User: What are the two sequences?

Advisor: The target is a barstar (barnase inhibitor) domain-containing protein from a Flavobacteriales bacterium: MDSITVMLDGTDVPNLRLFFKEIVKELQFPRYTNNIQTFEEQINDLSWLNGDKVRISISNAKNFLIEEDQQIRKTILGILLAAMENDQASSPILVIVSKD

The starting binder is a nanobody, numbered sequentially along its chain: QVQLVESGGGVVQPGRSLRLSCAASGSTDDIIYMGWYRQAPGKQRELVASIIVATGRTNYADSVKGRFTISRDNSKNTMYLQMNSLKPEDTAVYYCYAYLTPTRGGEILLEDAYWGQGTQVTVSS

Backbone model:
């Protein structure tokens, strides 16, 4: 099994559009993703990754999704944490958030 | 910078119910994800149930599905675990935990979870 690392610099991902663009590209989401519901469904699936381990690293966290209201930012982070603890997903996820 | 205090544990017979409470204080508006872990003697901690605060979506371990229900009270910063049809295998220390969002004020790491001190649940005849 291989691993996939997604490196998100929060200064480059100030809104949902850019966040989805990077996640879809790096994790090869098979479905068009422009809303939170579709993102949540796919991040909890990951069957197309054939068991590869996923590491999502978010740096400069105070800038991450800064253009979105706080509820959206909380929702995305909560979905990522839930996906990390989801024991039914095909690929394990590790989420790391740092200042820099 | 939250404190989590569990309550509601005790000794009960198989088939009975208990309701655990986890009261949160401090920076509670920063809580994004909460849940319960349990640890039986000689075993690793295991997830029991969790909830995404913003959406209310819940997750359960297979061993408790249909018997346990996690919930939150909007107004009291209190999370509950309703445990029905208890079995001896549910005997464990139950820990409440929470993850916080990074804050604007320079503490921007998504830290390890905050944990309560635990409450004992013993199911025996």
């Amino acid at each position: 099994m291989d691993s996939i690392t997604v490196m998100l610099d929060g200064t480059d991902v100030p809104n949902l559009r850019l966040f989805f663009k990077e996640i879809v590209k790096e994790l090869q989401f098979p479905r068009y993703t422009n809303n939170i519901q579709t993102f949540e469904e796919q991040i909890n699936d990951l069957s197309w990754l054939n068991g590869d381990k996923v590491r999502i690293s978010i740096s400069n966290a105070k800038n991450f999704l800064i253009e979105e209201d706080q509820q959206i930012r909380k929702t995305i982070l909560g979905i990522l944490l839930a996906a990390m603890e989801n024991d039914q997903a095909s690929s394990p996820i590790l989420v790391i958030v740092s200042k820099d | 910078q939250v404190q989590l205090v569990e309550s509601g544990g005790g000794v009960v017979q198989p088939g009975r119910s208990l309701r655990l409470s986890c009261a949160a204080s401090g920076s509670t508006d920063d809580i994004i994800y909460m849940g319960w872990y349990r640890q039986a003697p000689g075993k690793q901690r295991e997830l029991v149930a969790s909830i995404i605060v913003a959406t209310g979506r819940t997750n359960y371990a297979d061993s408790v599905k249909g018997r346990f229900t996690i919930s939150r009270d909007n107004s009291k910063n209190t999370m509950y675990l309703q445990m029905n049809s208890l079995k001896p295998e549910d005997t464990a220390v139950y820990y409440c935990y929470a993850y916080l969002t990074p804050t604007r004020g320079g503490e921007i790491l998504l830290e390890d979870a905050y944990w309560g001190q635990g409450t004992q649940v013993t199911v025996s005849s």

User: Where is the site?

Advisor: It centers on the target's helical stretch from Gln70 to Glu85, with Glu40 and nearby loop and strand residues around it. All structures and binding outcomes here come from a model, and none is measured. Each round compares one binder substitution with the baseline, the best design so far.

User: True or false: serine in place of Tyr99, in CDR3, strengthens predicted binding.

Advisor: False; predicted binding gets much weaker. Tyr99 rests against target Leu81, and with serine the model finds no reliable pose. A small polar side chain probably leaves that hydrophobic surface uncovered.

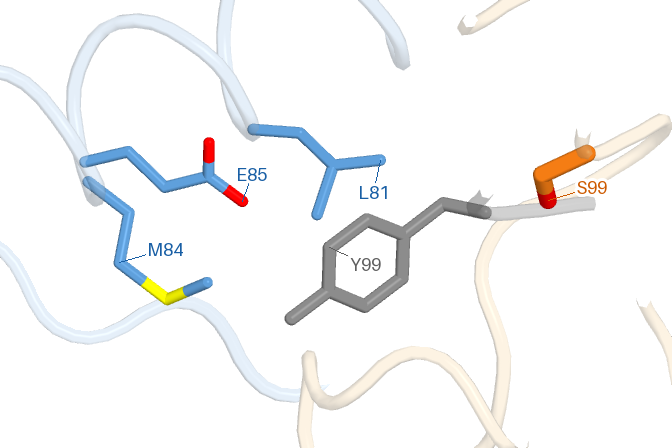
Serine in place of Tyr99 near target Leu81, Met84 and Glu85, with the old side chain gray, the new one orange and target residues blue. Throughout, dashed lines are the polar contacts of just the one model drawn; the text counts only contacts that most of the models share.

User: Is predicted binding enhanced by glutamate in place of Ala54, in CDR2?

Advisor: Yes, enhanced. Alanine touches only target Thr75, while glutamate also reaches Gln71 and Lys74. Its length probably helps, and its charge may suit the lysine, though no salt bridge appears. Glu54 joins the baseline.

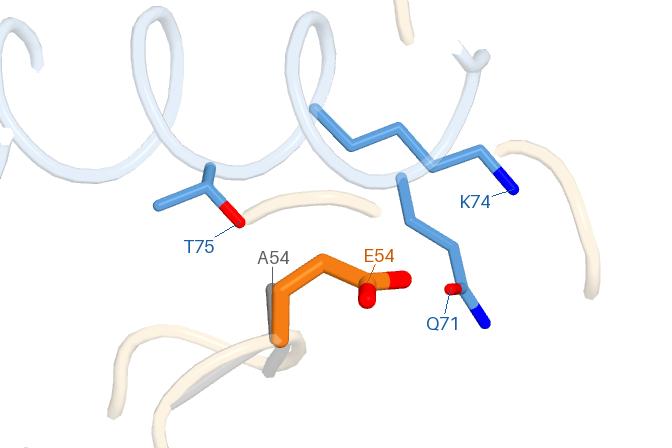
Glutamate in place of Ala54, with target Gln71, Lys74 and Thr75.

User: If valine in place of Tyr33, in CDR1, were the only change, would predicted binding remain the same?

Advisor: No, it would fall sharply. Tyrosine lies against target Leu81, Ala82 and Glu85 and hydrogen-bonds to that glutamate. Valine meets Gly78 and Leu81 but seems too short to span the patch. Binder Tyr37 and Thr101 also lose hydrogen bonds, to target Glu85 and Arg73 respectively.

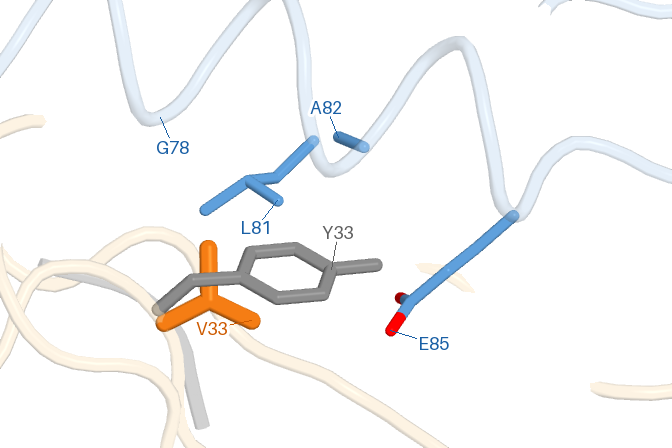
Valine in place of Tyr33, with target Gly78, Leu81, Ala82 and Glu85.

User: Does aspartate in place of Gly106, in CDR3, make the modelled association less stable?

Advisor: No, stability is about the same. Neither residue holds a steady contact with the target. Elsewhere, binder Leu47 gains target Glu85 while binder Pro102 loses target Leu77. The baseline keeps glycine.

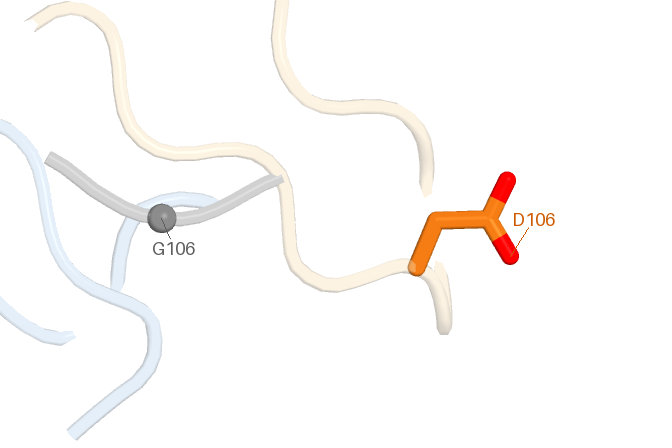
Aspartate in place of Gly106, with the old binder laid onto the new pose and no target residue close enough to draw.

User: True or false: methionine in place of Tyr99 strengthens predicted binding.

Advisor: False; it is predicted to be far weaker. Methionine still touches target Leu81, but binder Pro102 loses target Leu77 and Val97. Hydrophobicity alone seems insufficient, and a flat ring may support the loop better than a flexible chain.

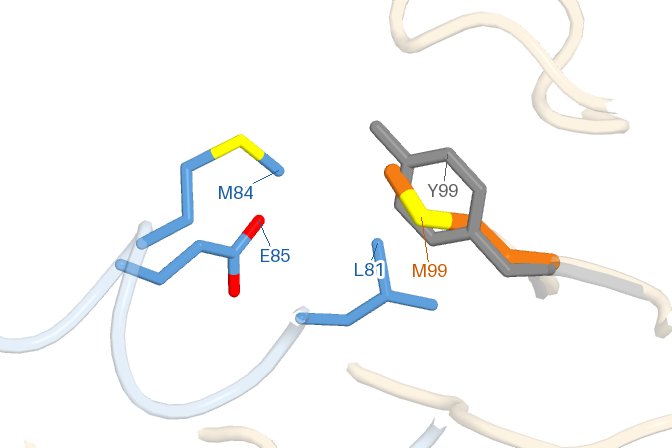
Methionine in place of Tyr99, with target Leu81, Met84 and Glu85.

User: Is predicted binding enhanced by glutamate in place of Tyr97, in CDR3?

Advisor: No, greatly diminished. Tyrosine leans on target Glu85 and hydrogen-bonds to it, whereas glutamate makes no lasting contact. The likely cost is a lost donor and a negative charge near another acid.

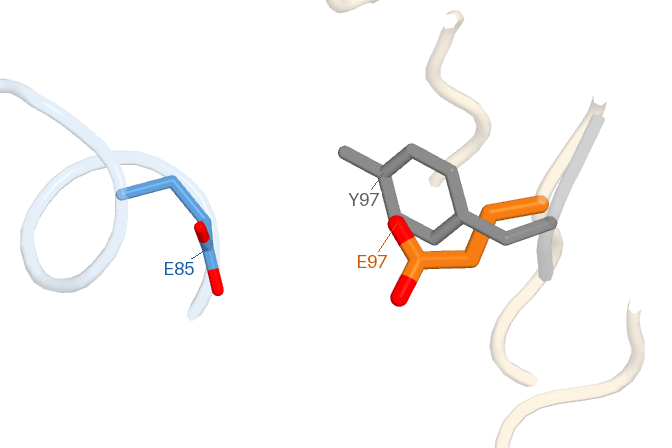
Glutamate in place of Tyr97, with target Glu85.

User: With only leucine in place of Arg57, in CDR2, would predicted binding remain the same?

Advisor: No, it would drop steeply. Arginine lies against target Glu40 and forms a salt bridge with it. Leucine cannot pair with that charge, which may be why no dependable pose emerges.

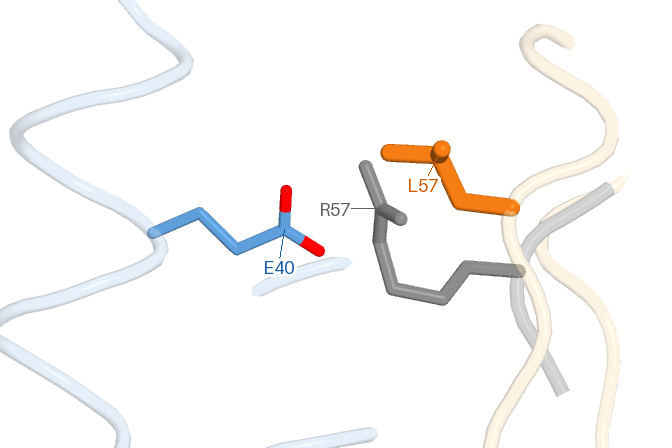
Leucine in place of Arg57, with target Glu40.

User: Does leucine in place of Ile52, in CDR2, make the modelled association less stable?

Advisor: Yes, much less stable. Isoleucine fits against target Gly78, Ile79 and Ala82, while the leucine variant cannot be placed with confidence. The two are equal in size and similarly hydrophobic, so the position of the branch probably matters.

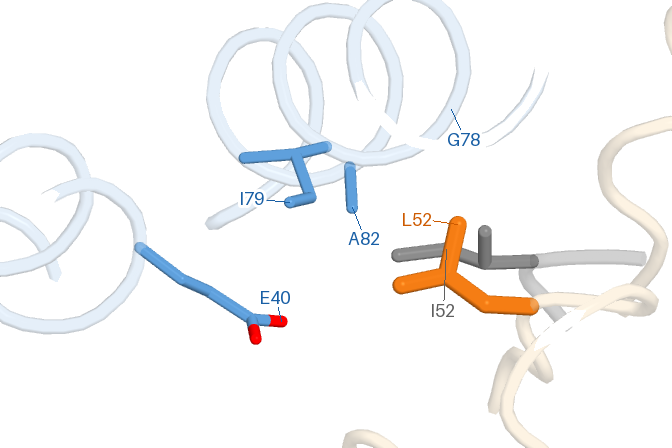
Leucine in place of Ile52, with target Glu40, Gly78, Ile79 and Ala82.

User: True or false: phenylalanine in place of Arg57 strengthens predicted binding.

Advisor: False; predicted binding is far weaker, and the pose is uncertain. As with leucine, a hydrophobic group seems a poor replacement for the salt bridge to target Glu40.

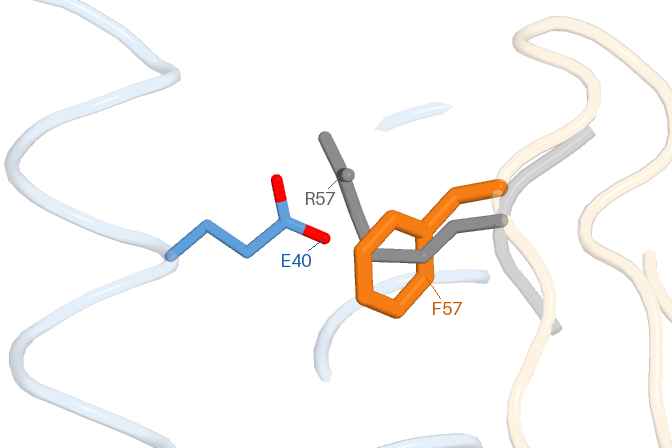
Phenylalanine in place of Arg57, with target Glu40.

User: Is predicted binding enhanced by tyrosine in place of Ile32, in CDR1?

Advisor: No, heavily diminished. Isoleucine nestles among target Lys74, Leu77 and Leu81. Tyrosine yields no trustworthy pose, perhaps because its ring is too bulky for that space.

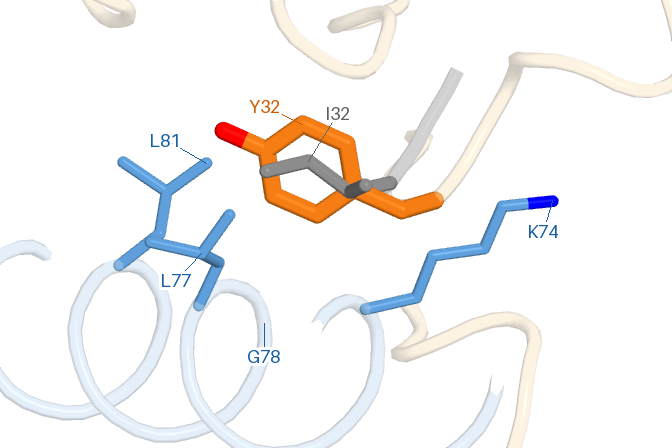
Tyrosine in place of Ile32, with target Lys74, Leu77, Gly78 and Leu81.

User: If lysine in place of Tyr97 were the only change, would predicted binding remain the same?

Advisor: No, it would rise greatly. A salt bridge replaces tyrosine's hydrogen bond to target Glu85, and binder Tyr99 now hydrogen-bonds to that glutamate too. Binder Thr55 gains target Thr75, although binder Glu54 loses target Lys74 and binder Thr101 loses its bond to target Arg73. Set beside the glutamate result, this suggests that complementary charge matters here. Lys97 enters the baseline.

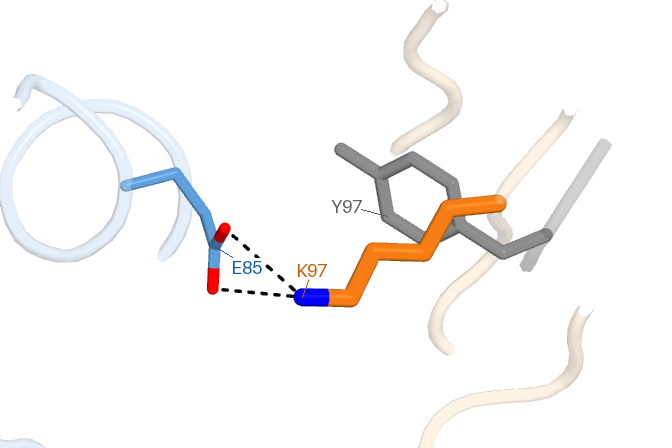
Lysine in place of Tyr97, with target Glu85.

User: Does glycine in place of Glu111, in CDR3, make the modelled association less stable?

Advisor: No, it is about as stable. Glutamate only grazes target Ile96 and glycine has no steady contact, so there seems little to lose. Glu111 stays.

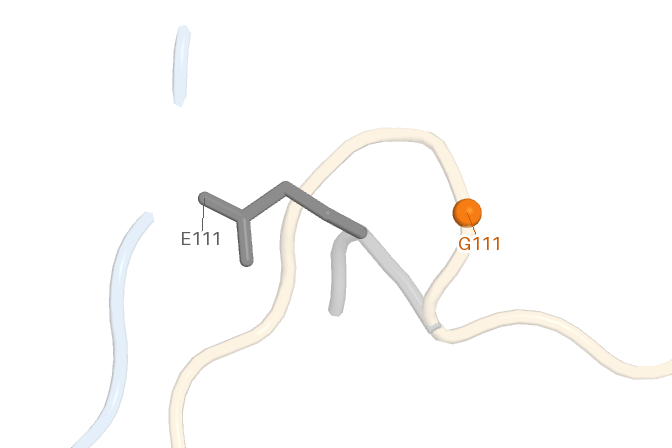
Glycine in place of Glu111, with the old binder laid onto the new pose and no target residue close enough to draw.

User: True or false: histidine in place of Leu110, in CDR3, strengthens predicted binding.

Advisor: False; predicted binding is essentially unchanged. Leucine contacts target Leu81, Val95 and Val97, while histidine settles against Met84 and Leu94. One hydrophobic patch apparently substitutes for another. The baseline keeps leucine.

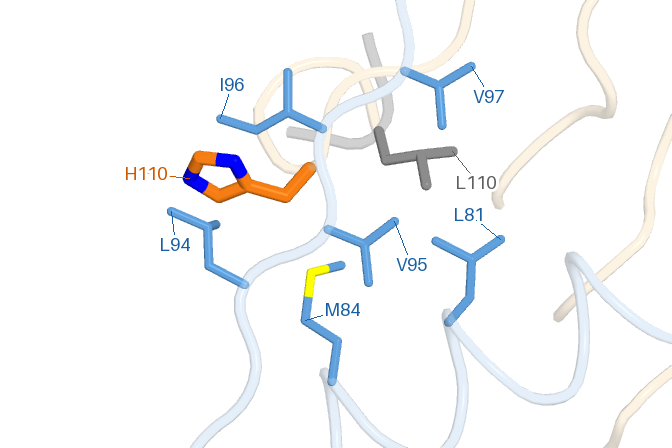
Histidine in place of Leu110, with target Leu81, Met84, Leu94, Val95, Ile96 and Val97.

User: Is predicted binding enhanced by phenylalanine in place of Tyr99?

Advisor: No, essentially unaltered. Phenylalanine keeps contact with target Leu81 and Glu85, but gives up Met84 and the hydrogen bond to Glu85. The pose shifts: binder Leu47 and Asp62 gain backbone hydrogen bonds with target Asp87 and Gln88, while binder Asp29 loses one with target Lys74. Given serine and methionine on earlier baselines, the ring seems more important than the hydroxyl, though the new bonds may be compensating. Tyr99 stays.

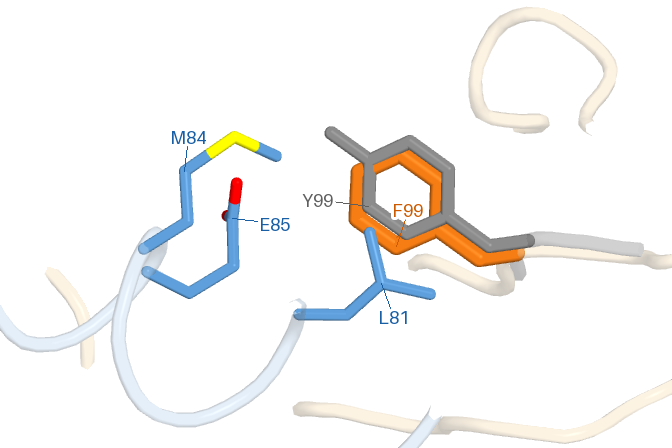
Phenylalanine in place of Tyr99, with target Leu81, Met84 and Glu85.

User: With only lysine in place of Leu109, in CDR3, would predicted binding remain the same?

Advisor: Yes, roughly. Leucine touches target Ser98 and lysine finds no steady partner, so that contact probably contributes little. The baseline is unchanged.

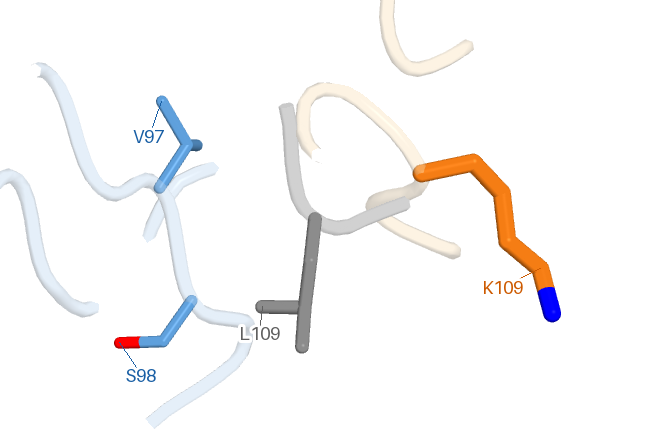
Lysine in place of Leu109, with target Val97 and Ser98.

User: Does aspartate in place of Gly105, in CDR3, make the modelled association less stable?

Advisor: No, stability is similar. Glycine brushes target Lys99 and aspartate brushes target Lys62, apparently too lightly for the opposite charges to help. Gly105 remains.

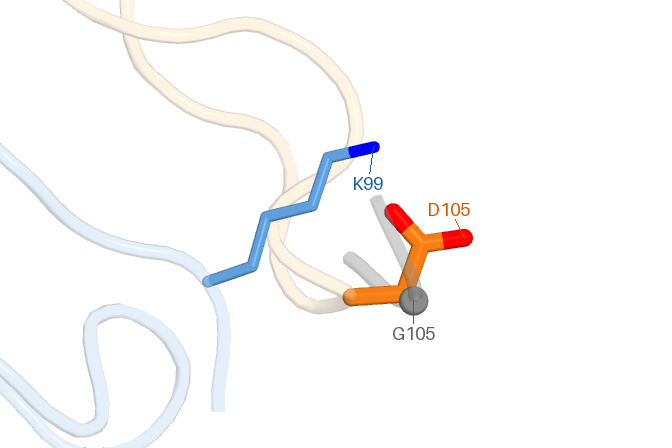
Aspartate in place of Gly105, with target Lys99.

User: True or false: proline in place of Ile108, in CDR3, strengthens predicted binding.

Advisor: False; predicted binding hardly moves. Isoleucine only skims target Val97 and proline makes no lasting contact, so neither seems to add much. Proline is not adopted.

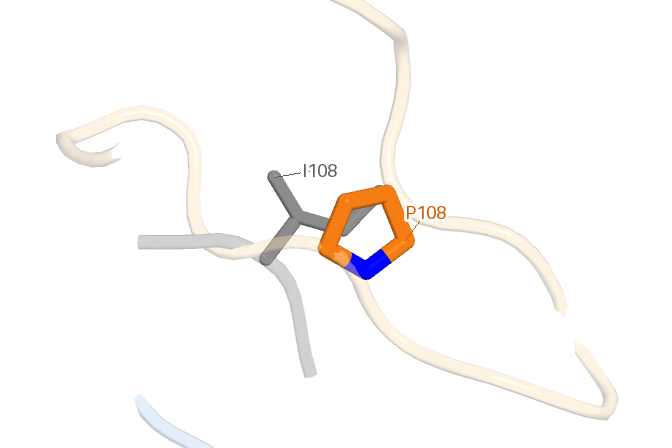
Proline in place of Ile108, with no target residue close enough to draw.

User: Is predicted binding enhanced by leucine in place of Ile108?

Advisor: Yes, enhanced. Where isoleucine hardly meets the target, leucine tucks against its Phe64, Arg73 and Leu77. Binder Gly106 gains a backbone hydrogen bond to target Arg73, and binder Glu107 and Asp62 reach target Lys62 and Gln88 respectively, though binder Asp29 loses its bond to target Lys74. Branching farther from the backbone may let the loop settle on a patch that isoleucine and proline miss. Leu108 joins the baseline.

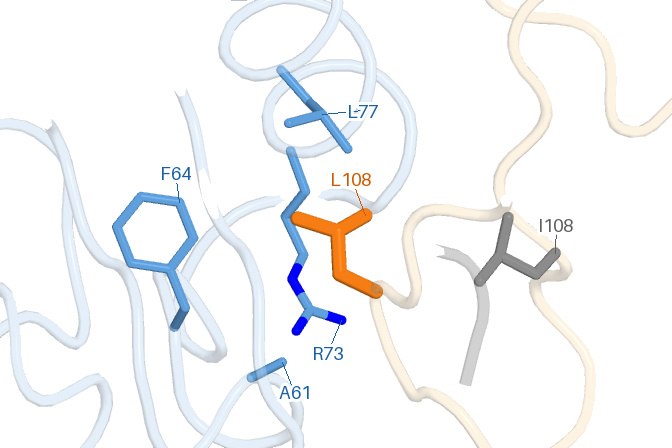
Leucine in place of Ile108, with the old binder laid onto the new pose and target Ala61, Phe64, Arg73 and Leu77 drawn.

User: If glutamate in place of Ile52 were the only change, would predicted binding remain the same?

Advisor: No, it would decrease. Glutamate keeps contact with target Ile79 and Ala82, but loses Gly78 and brings a like charge near Glu40. Binder Tyr33 also loses target Leu81. Repulsion may add to a poorer fit, since uncharged leucine fares badly here too. Ile52 stays.

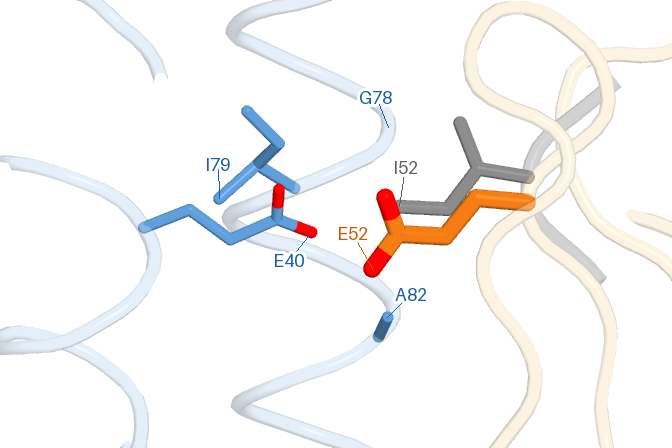
Glutamate in place of Ile52, with target Glu40, Gly78, Ile79 and Ala82.

User: Which design comes out best overall?

Advisor: The one carrying Glu54, Lys97 and Leu108, which has a confidently modelled interface and is predicted to bind far better than the start: QVQLVESGGGVVQPGRSLRLSCAASGSTDDIIYMGWYRQAPGKQRELVASIIVETGRTNYADSVKGRFTISRDNSKNTMYLQMNSLKPEDTAVYYCKAYLTPTRGGELLLEDAYWGQGTQVTVSS

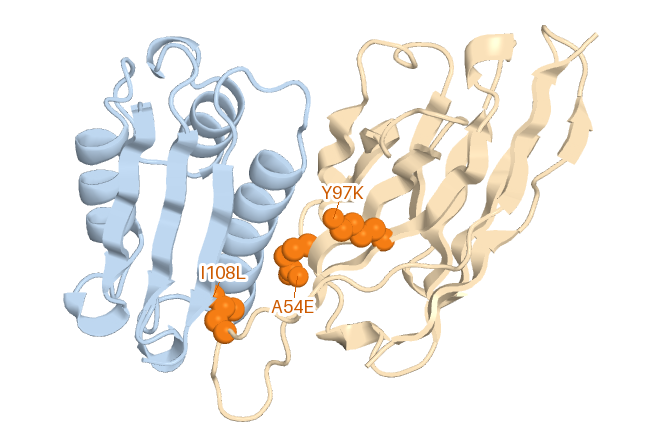
The whole final complex, with the target pale blue, the binder pale orange and side chains that differ from the start as orange spheres.

User: What does this target want from a binder?

Advisor: The predictions favor positive partners for its two acids: binder Lys97 for target Glu85, and binder Arg57 for target Glu40. Between them, they favor close hydrophobic fits along the target helix, with binder Ile32 against Lys74, Leu77 and Leu81, and binder Ile52 against Gly78, Ile79 and Ala82. Aromatic rings suit the surface around target Leu81 and Glu85, namely tyrosine at binder position 33 and tyrosine or phenylalanine at 99.

Farther out, the predictions favor binder Glu54 reaching target Gln71 and Thr75, and binder Leu108 against target Phe64, Arg73 and Leu77. Binder positions 105, 106, 109, 110 and 111 tolerate the substitutions tried, without a predicted gain.

In the binder, the predictions argue against acids at 52 or 97, hydrophobic replacements for Arg57, a bulky ring at 32, and losing the ring at 33 or 99. Even a swap between isoleucine and leucine deserves care, since leucine is predicted to help at 108 and to hurt badly at 52.